# Mutating a nanobody against the toxin RelE

The target is the bacterial addiction module toxin RelE: MEFIETPTFTRLILELLTDDEYRELQNLLIEDPERGEIIKGGGGIRKVRYALPGRGKSGGIRVIYYLVAKESQILMLLAYPKSRKDNLTDRETAILRSIVKEL

The starting nanobody, numbered sequentially rather than by an antibody scheme: QVQLQESGGGLVQAGGSLRLSCAASERTVESLSVGWFRQAPGREREFLAQILALVDNTYYAESVKDRTTISRDNAKNTVYLEMNNLNADDTGIYFCAAQRLPKAGPLDDYDYWGQGTQVTVSS

In silico complex, binder last:
Amino acid sequence: MEFIETPTFTRLILELLTDDEYRELQNLLIEDPERGEIIKGGGGIRKVRYALPGRGKSGGIRVIYYLVAKESQILMLLAYPKSRKDNLTDRETAILRSIVKEL
Amino acid sequence: QVQLQESGGGLVQAGGSLRLSCAASERTVESLSVGWFRQAPGREREFLAQILALVDNTYYAESVKDRTTISRDNAKNTVYLEMNNLNADDTGIYFCAAQRLPKAGPLDDYDYWGQGTQVTVSS
């Protein structure tokens, strides 16, 4: 399984997770790539929750990703803390859809 | 293919301000991570500021963060760099650059570059 990151994701994940926490998230997605729920209107993008058990319970994050099952690839698109928002706007969803359609 | 075009350079008095524009084509600037750089004669290209795709997060080089602002105007498909309190050390060619999405390389690599715009600060 190959993980491919957007520059936005790379920057955000460095601020949100330690290397060990990010490795754990990657392992969860390797075990079940369809773990995240499909985001309506996103052209197949998924949202998965990741809890920060060593960091307090309100410190969870959301990760937006796209599974390219045919190529055994996971595209890591966006991450954000739960406290900031839970759902993407329609505009954000449309932009992400356009990004994954170019693949 | 993303194409980037800088504008707004020229001669500026010391203590003055600049506002540079980076107009993008072929893709919406919301889907691009855009950075600004500058290069003085005989020096290496220097990172100034970045605005991330999809979010409004911005990052600045420590040397300029107190007087620099990067912003995005989606309606004009343009990213701006504003810098105040200019001095002679700010003279150089200013470039905007964008990162390919998805990116399969180092975080600090930029794939598309504008031609650059000259800024000259006079005393």
């Amino acid at each position: 399984m190959e993980f491919i990151e957007t520059p936005t994701f790379t920057r955000l994940i460095l601020e949100l997770l330690t290397d060990d926490e990010y490795r754990e998230l990657q392992n969860l997605l390797i075990e079940d790539p369809e773990r995240g729920e499909i985001i309506k209107g996103g052209g197949g993008i998924r949202k998965v929750r990741y809890a920060l058990p060593g960091r307090g319970k309100s410190g969870g994050i959301r990760v937006i990703y796209y599974l390219v099952a045919k190529e055994s690839q996971i595209l890591m698109l966006l991450a954000y803390p739960k406290s900031r928002k839970d759902n993407l706007t329609d505009r954000e969803t449309a932009i992400l859809r356009s990004i994954v359609k170019e693949l | 293919q993303v194409q980037l075009q800088e504008s707004g350079g020229g001669l500026v008095q010391a203590g003055g301000s600049l506002r540079l524009s980076c107009a993008a084509s072929e893709r919406t600037v919301e889907s691009l991570s855009v950075g600004w750089f500058r290069q003085a004669p005989g020096r290496e290209r220097e990172f100034l500021a970045q605005i991330l795709a999809l979010v409004d997060n911005t990052y600045y080089a420590e040397s300029v963060k107190d007087r620099t602002t990067i912003s995005r105007d989606n309606a004009k498909n343009t990213v701006y760099l504003e810098m105040n309190n200019l001095n002679a050390d700010d003279t150089g060619i200013y470039f905007c650059a964008a990162q390919r999405l998805p990116k399969a390389g180092p975080l600090d690599d930029y794939d598309y570059w504008g031609q650059g715009t000259q800024v000259t600060v006079s005393s």

All structures and binding effects here are model predictions, and none is an experimental finding.

## V55G

What happens when valine 55 in the binder's CDR2 becomes glycine?

Result: Predicted binding is weaker, and the starting design remains the template. V55 only grazes target T8, L12 and L78, yet the variant cannot be placed on RelE with confidence. Glycine may loosen the loop as well as removing that light contact.

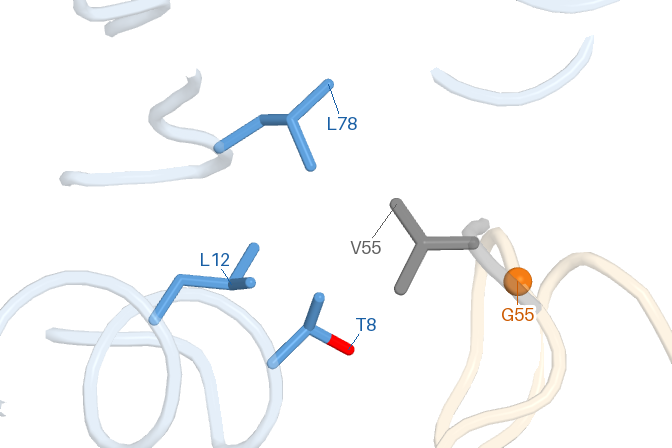
V55G near target T8, L12 and L78, with the old side chain gray, the new one orange and target residues blue. The close-ups each come from a single predicted structure, whose polar contacts are dashed; the text follows the consensus of the predictions, so the two can differ.

## S33G, L52P and L107V

How does the binder respond to one mutation in each CDR?

Result: The combination is predicted to be damaging and is dropped. In the template, S33 brushes target P7 and T8, L52 rests against T8 and R11, and L107 meets T10. The variant has no reliable pose. Proline could distort CDR2, but no single mutation can be blamed.

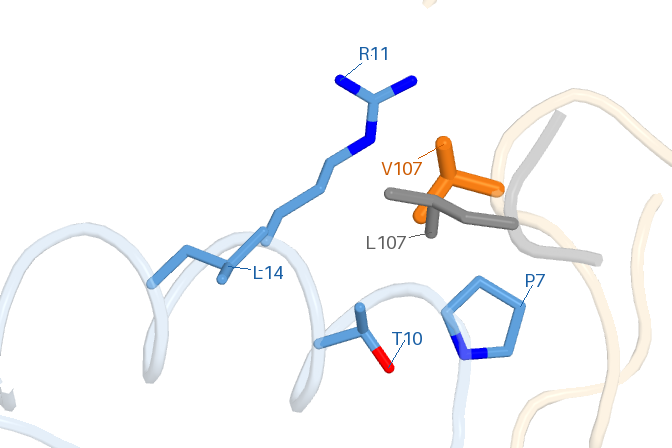
L107V with target P7, T10, R11 and L14.

## L52Q, Y59G and P102L

What comes of two CDR2 mutations alongside a leucine in CDR3?

Result: The modelled interface deteriorates, so the template stays. Binder L52 and Y59 both lie against target R11, Y59 hydrogen-bonds to E15, and P102 contacts I4 and L103. The variant's placement is uncertain. Stripping away the tyrosine and making position 52 polar could both be costly, though their effects are not separated.

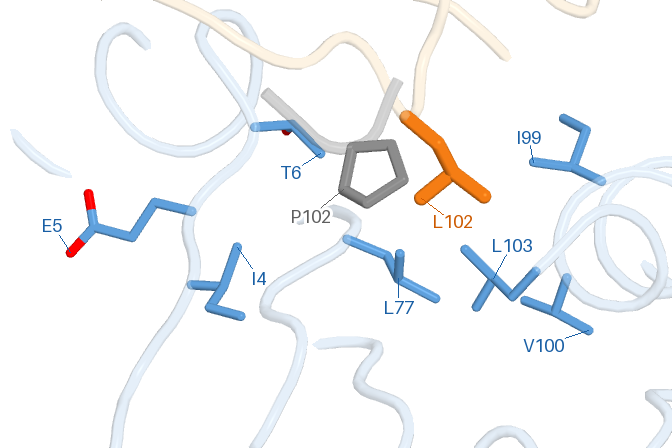
P102L with target I4, T6, L77, I99 and L103.

## N57W

What does tryptophan do in place of a CDR2 asparagine?

Result: Predicted binding is weaker, and N57 is retained. The asparagine hardly reaches target L12, E15 and R84, whereas tryptophan presses against all three, and binder P102 gains contact with target L75. The added contacts do not explain the decline, although a large ring may be poorly suited to two charged neighbors.

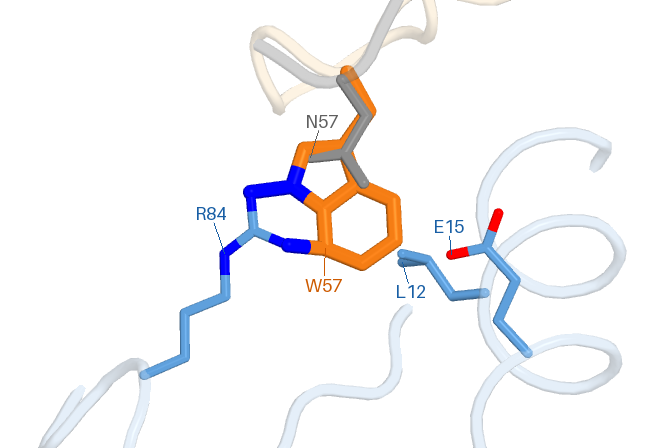
N57W with target L12, E15 and R84.

## A104R

How does arginine fare at position 104 of CDR3?

Result: The mutation is predicted to be advantageous, and this variant becomes the template. Alanine has no lasting contact with RelE. The long, positive arginine forms a salt bridge with target E2 and lies along I4, which plausibly explains the gain. Binder P102 also picks up target L75.

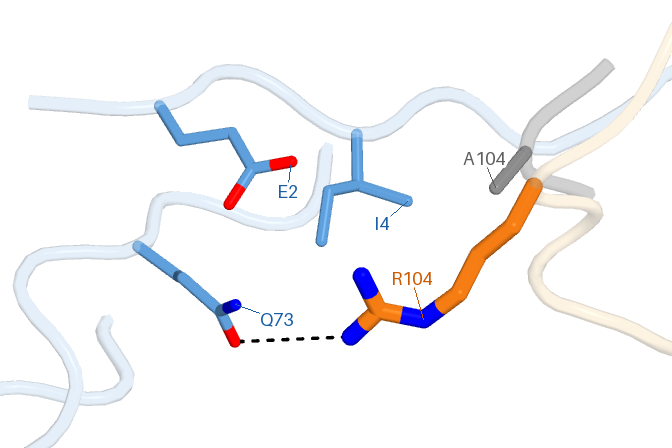
A104R with target E2, I4 and Q73.

## Q99F, L101F and D109E

What follows from two phenylalanines and a longer acid in CDR3?

Result: The modelled interface improves, and all three mutations carry forward. Binder L101 contacts target T6, P7 and I99, while F101, in a shifted pose, meets T8, L78, L96 and I99. An aromatic ring suits that largely hydrophobic patch, but cannot take sole credit. Binder position 99 loses its contact with target P7, and neither residue at 109 steadily touches RelE.

The shift brings binder S31 against target I95, and L54 against L78 and E92. It costs the salt bridge from binder R27 to target E102, along with the contacts of E30 with I95 and L52 with T8.

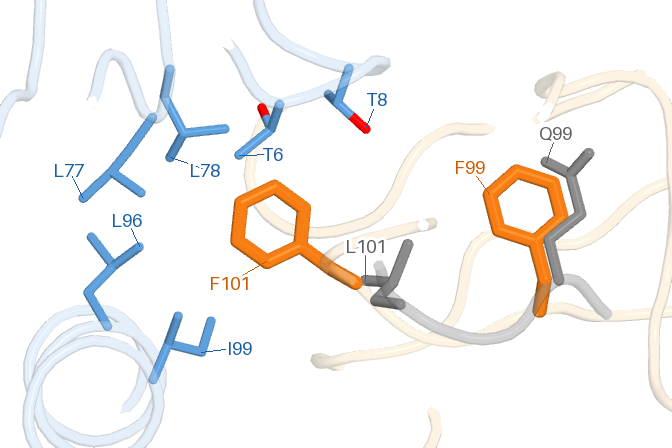
L101F and Q99F with target T6, T8, L77, L78, L96 and I99, the old binder overlaid on the new pose.

## T28P, V55G and L107R

How do proline in CDR1, glycine in CDR2 and arginine in CDR3 work together?

Result: Predicted binding is much weaker, and none is kept. Binder T28 has no steady partner, but V55 now sits against target L12, L78 and Y80, and L107 against P7 and R11. No dependable pose emerges. Glycine was already unfavorable alone, and arginine at 107 might repel target R11, but each mutation's share is unknown.

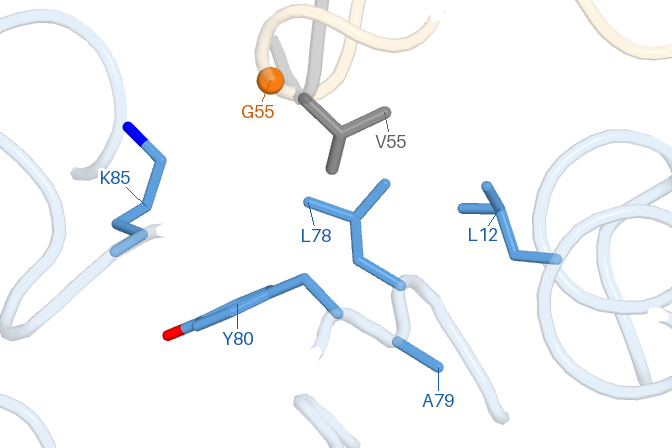
V55G with target L12, L78, A79, Y80 and K85, the variant overlaid on the template's pose.

## R100L

What if the arginine at CDR3 position 100 becomes leucine?

Result: The change is predicted to be severely damaging, so R100 stays. The arginine makes no persistent target contact, and leucine only skims target I99 and E102, while binder E30 stops packing against target R91. These small differences hardly explain so large a decline. R100 may support the loop's shape or supply useful charge.

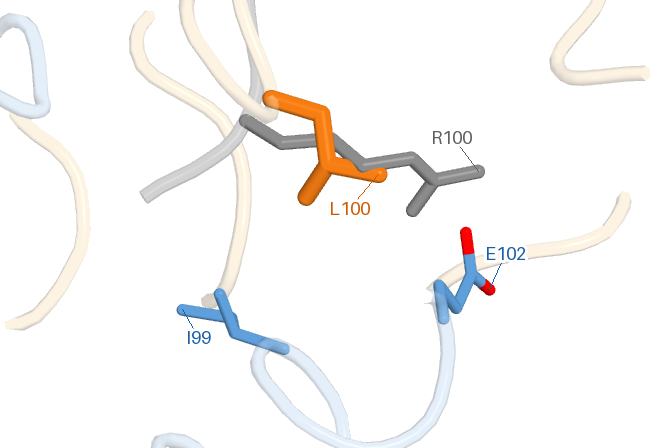
R100L with target I99 and E102, the old binder overlaid on the new pose.

## R27N, L54Y and G105D

What is the effect of asparagine, tyrosine and aspartate across the three CDRs?

Result: The modelled interface deteriorates sharply, leaving the template unchanged. Binder R27 has a backbone hydrogen bond with target R91, L54 nestles against L78, E92 and I95, and G105 lightly touches P7. The variant finds no convincing placement. Tyrosine may crowd the leucine's site, though either other mutation could be responsible.

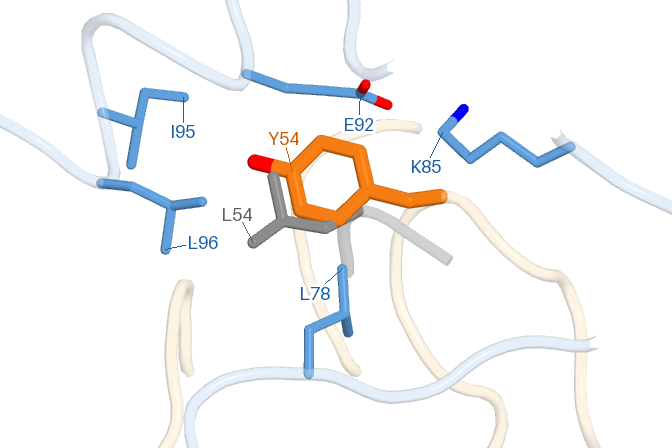
L54Y with target L78, K85, E92, I95 and L96.

## E30D

Does the length of this acidic CDR1 side chain matter?

Result: The mutation is predicted to be tolerated, with no clear gain, so E30 remains. Both acids lie against target R91 and form a salt bridge with it, suggesting that charge matters more here than exact reach.

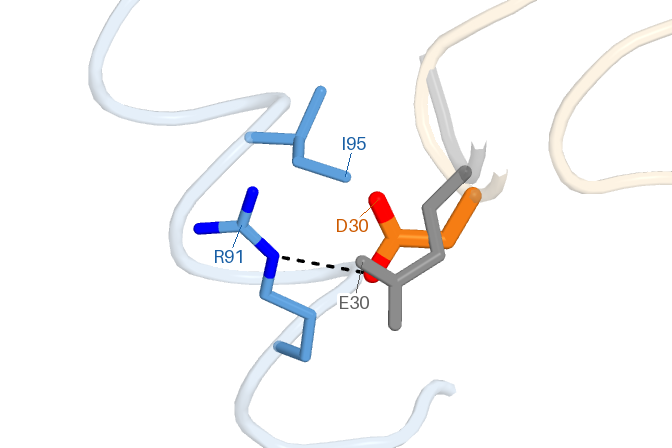
E30D with target R91 and I95.

## F101N

What happens with a small polar residue at CDR3 position 101?

Result: Predicted binding is far weaker, and F101 is retained. Asparagine touches target T6 and hydrogen-bonds to T8, but gives up the ring's contacts with L78, L96 and I99. Meanwhile, binder E30 replaces S31 against target I95. A hydrogen bond appears to be poor compensation for uncovering this hydrophobic patch.

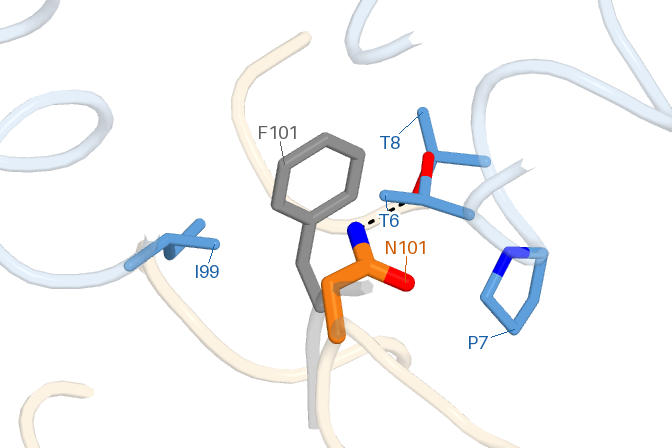
F101N with target T6, P7, T8 and I99, the old binder overlaid on the new pose.

## P102L

How does leucine at CDR3 position 102 fare on its own?

Result: It is predicted to be advantageous and joins the template. Proline contacts target T6 and I99, while leucine reaches I99 and L103, a plausible hydrophobic match. Binder E30 regains target I95, and L52 gains T8 and R11. In exchange, S31 loses I95, and L54 loses L78 and E92.

The earlier decline with P102L may therefore have come from L52Q or Y59G, although the template was different then.

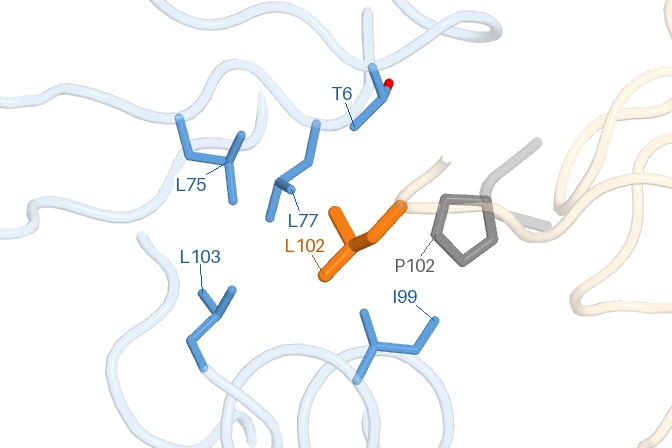
P102L with target T6, L75, L77, I99 and L103.

## N57K

What does a positive charge do at CDR2 position 57?

Result: Lysine is predicted to be tolerated but no better, and N57 stays. Asparagine now hydrogen-bonds to target R84. Lysine instead forms a salt bridge with E15 while bringing its charge close to the positive R84, so attraction and repulsion may cancel. Binder E30 also loses its packing against target R91.

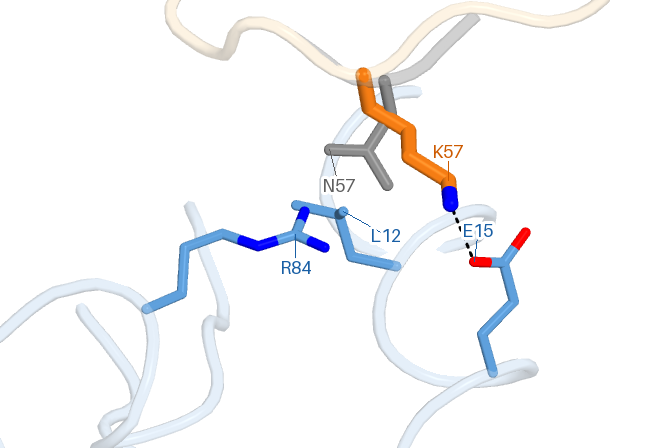
N57K with target L12, E15 and R84.

## S33N

How does asparagine compare with serine at CDR1 position 33?

Result: The modelled interface deteriorates, and the mutation is set aside. Serine just brushes target T8, whereas asparagine hydrogen-bonds to it. However, the backbone hydrogen bond from binder A53 to T8 disappears. The new bond may displace a more useful one, a loss that L54's regained contact with target L78 apparently cannot offset.

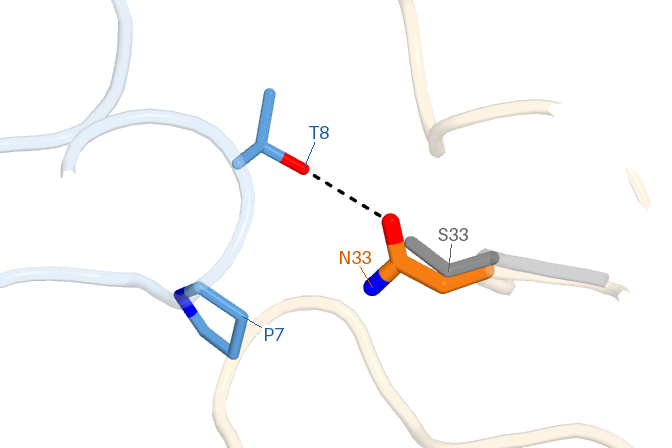
S33N with target P7 and T8.

## S33Q

How does glutamine compare with serine at the same position?

Result: Predicted binding is stronger, making this variant the template. Glutamine grazes target P7 instead of T8 and, unlike asparagine, leaves binder A53's hydrogen bond intact. The contacts do not explain the gain, since binder Q50 loses a hydrogen bond to target R11 and K103 loses contact with P7.

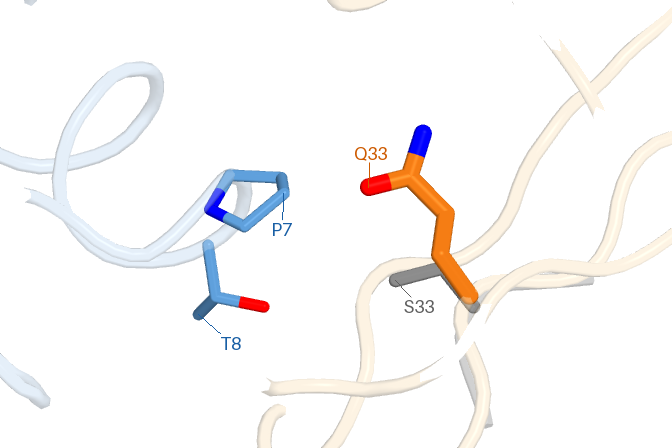
S33Q with target P7 and T8.

## V55A

What happens when valine 55 in CDR2 becomes alanine?

Result: The modelled interface improves, and A55 is adopted. Valine presses on target T8 and L12, while alanine only skims them, so extra contact is not the reason. Alanine might relieve crowding without the backbone freedom of glycine, which was unfavorable in the starting design.

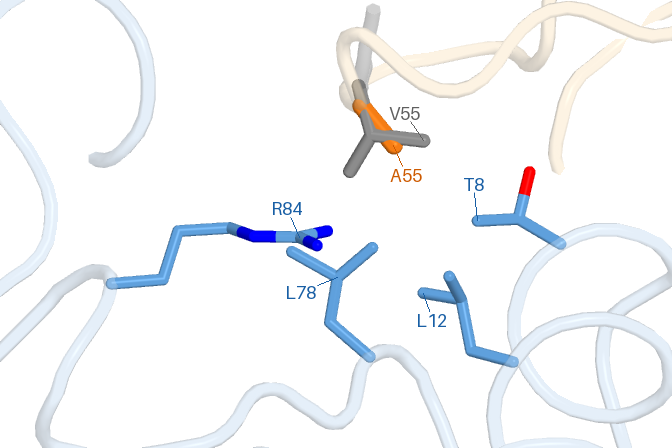
V55A with target T8, L12, L78 and R84.

## A53W

What does tryptophan do in place of alanine 53 in CDR2?

Result: The mutation is predicted to be strongly damaging and is not kept. Tryptophan reaches target I95 and L96, but the backbone hydrogen bond to T8 is lost, and binder L54 moves from target I95 to E92. The ring probably pushes the loop out of position. As with S33N, losing this bond accompanies weaker predicted binding.

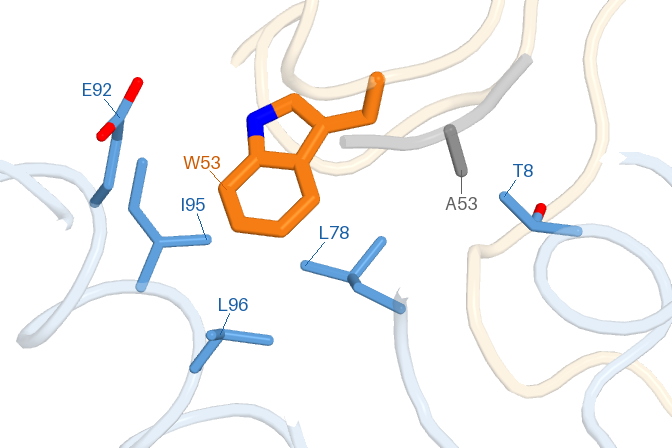
A53W with target T8, L78, E92, I95 and L96.

## What RelE wants from a binder

The best design carries S33Q, V55A, Q99F, L101F, P102L, A104R and D109E. Its predicted binding is far stronger than the starting design's, and its interface is modelled with confidence.

Final sequence: QVQLQESGGGLVQAGGSLRLSCAASERTVESLQVGWFRQAPGREREFLAQILALADNTYYAESVKDRTTISRDNAKNTVYLEMNNLNADDTGIYFCAAFRFLKRGPLDEYDYWGQGTQVTVSS

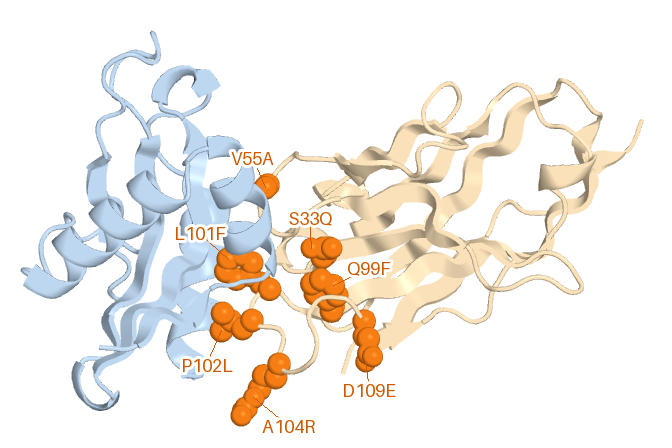
The final complex, with the target pale blue, the binder pale orange and side chains that differ from the start as orange spheres.

Above all, the predictions favor covering RelE's hydrophobic patch with well-fitted nonpolar side chains. Binder F101 contacts target T6, T8, L77, L78, L96 and I99. It is flanked by L54, against target L78, I95 and L96, and by L102, against I99 and L103. Binder F99 and L107 cover target P7, while L52 spans T8, R11 and L12.

Polar contacts complete the modelled site. The predictions favor a small residue at binder position 53 that preserves the backbone hydrogen bond to target T8, and either acid at 30 to pair with target R91. Binder Y59 lies against target R11 and hydrogen-bonds to E15. Glutamine at 33, alanine at 55 and arginine at 104 are also favored, although R104's salt bridge to target E2 is not among the final design's main contacts.

In the binder, the predictions argue against asparagine at 33 or 101, tryptophan at 53 or 57, and glycine at 55. They also favor keeping R100, even though it makes no steady contact with RelE.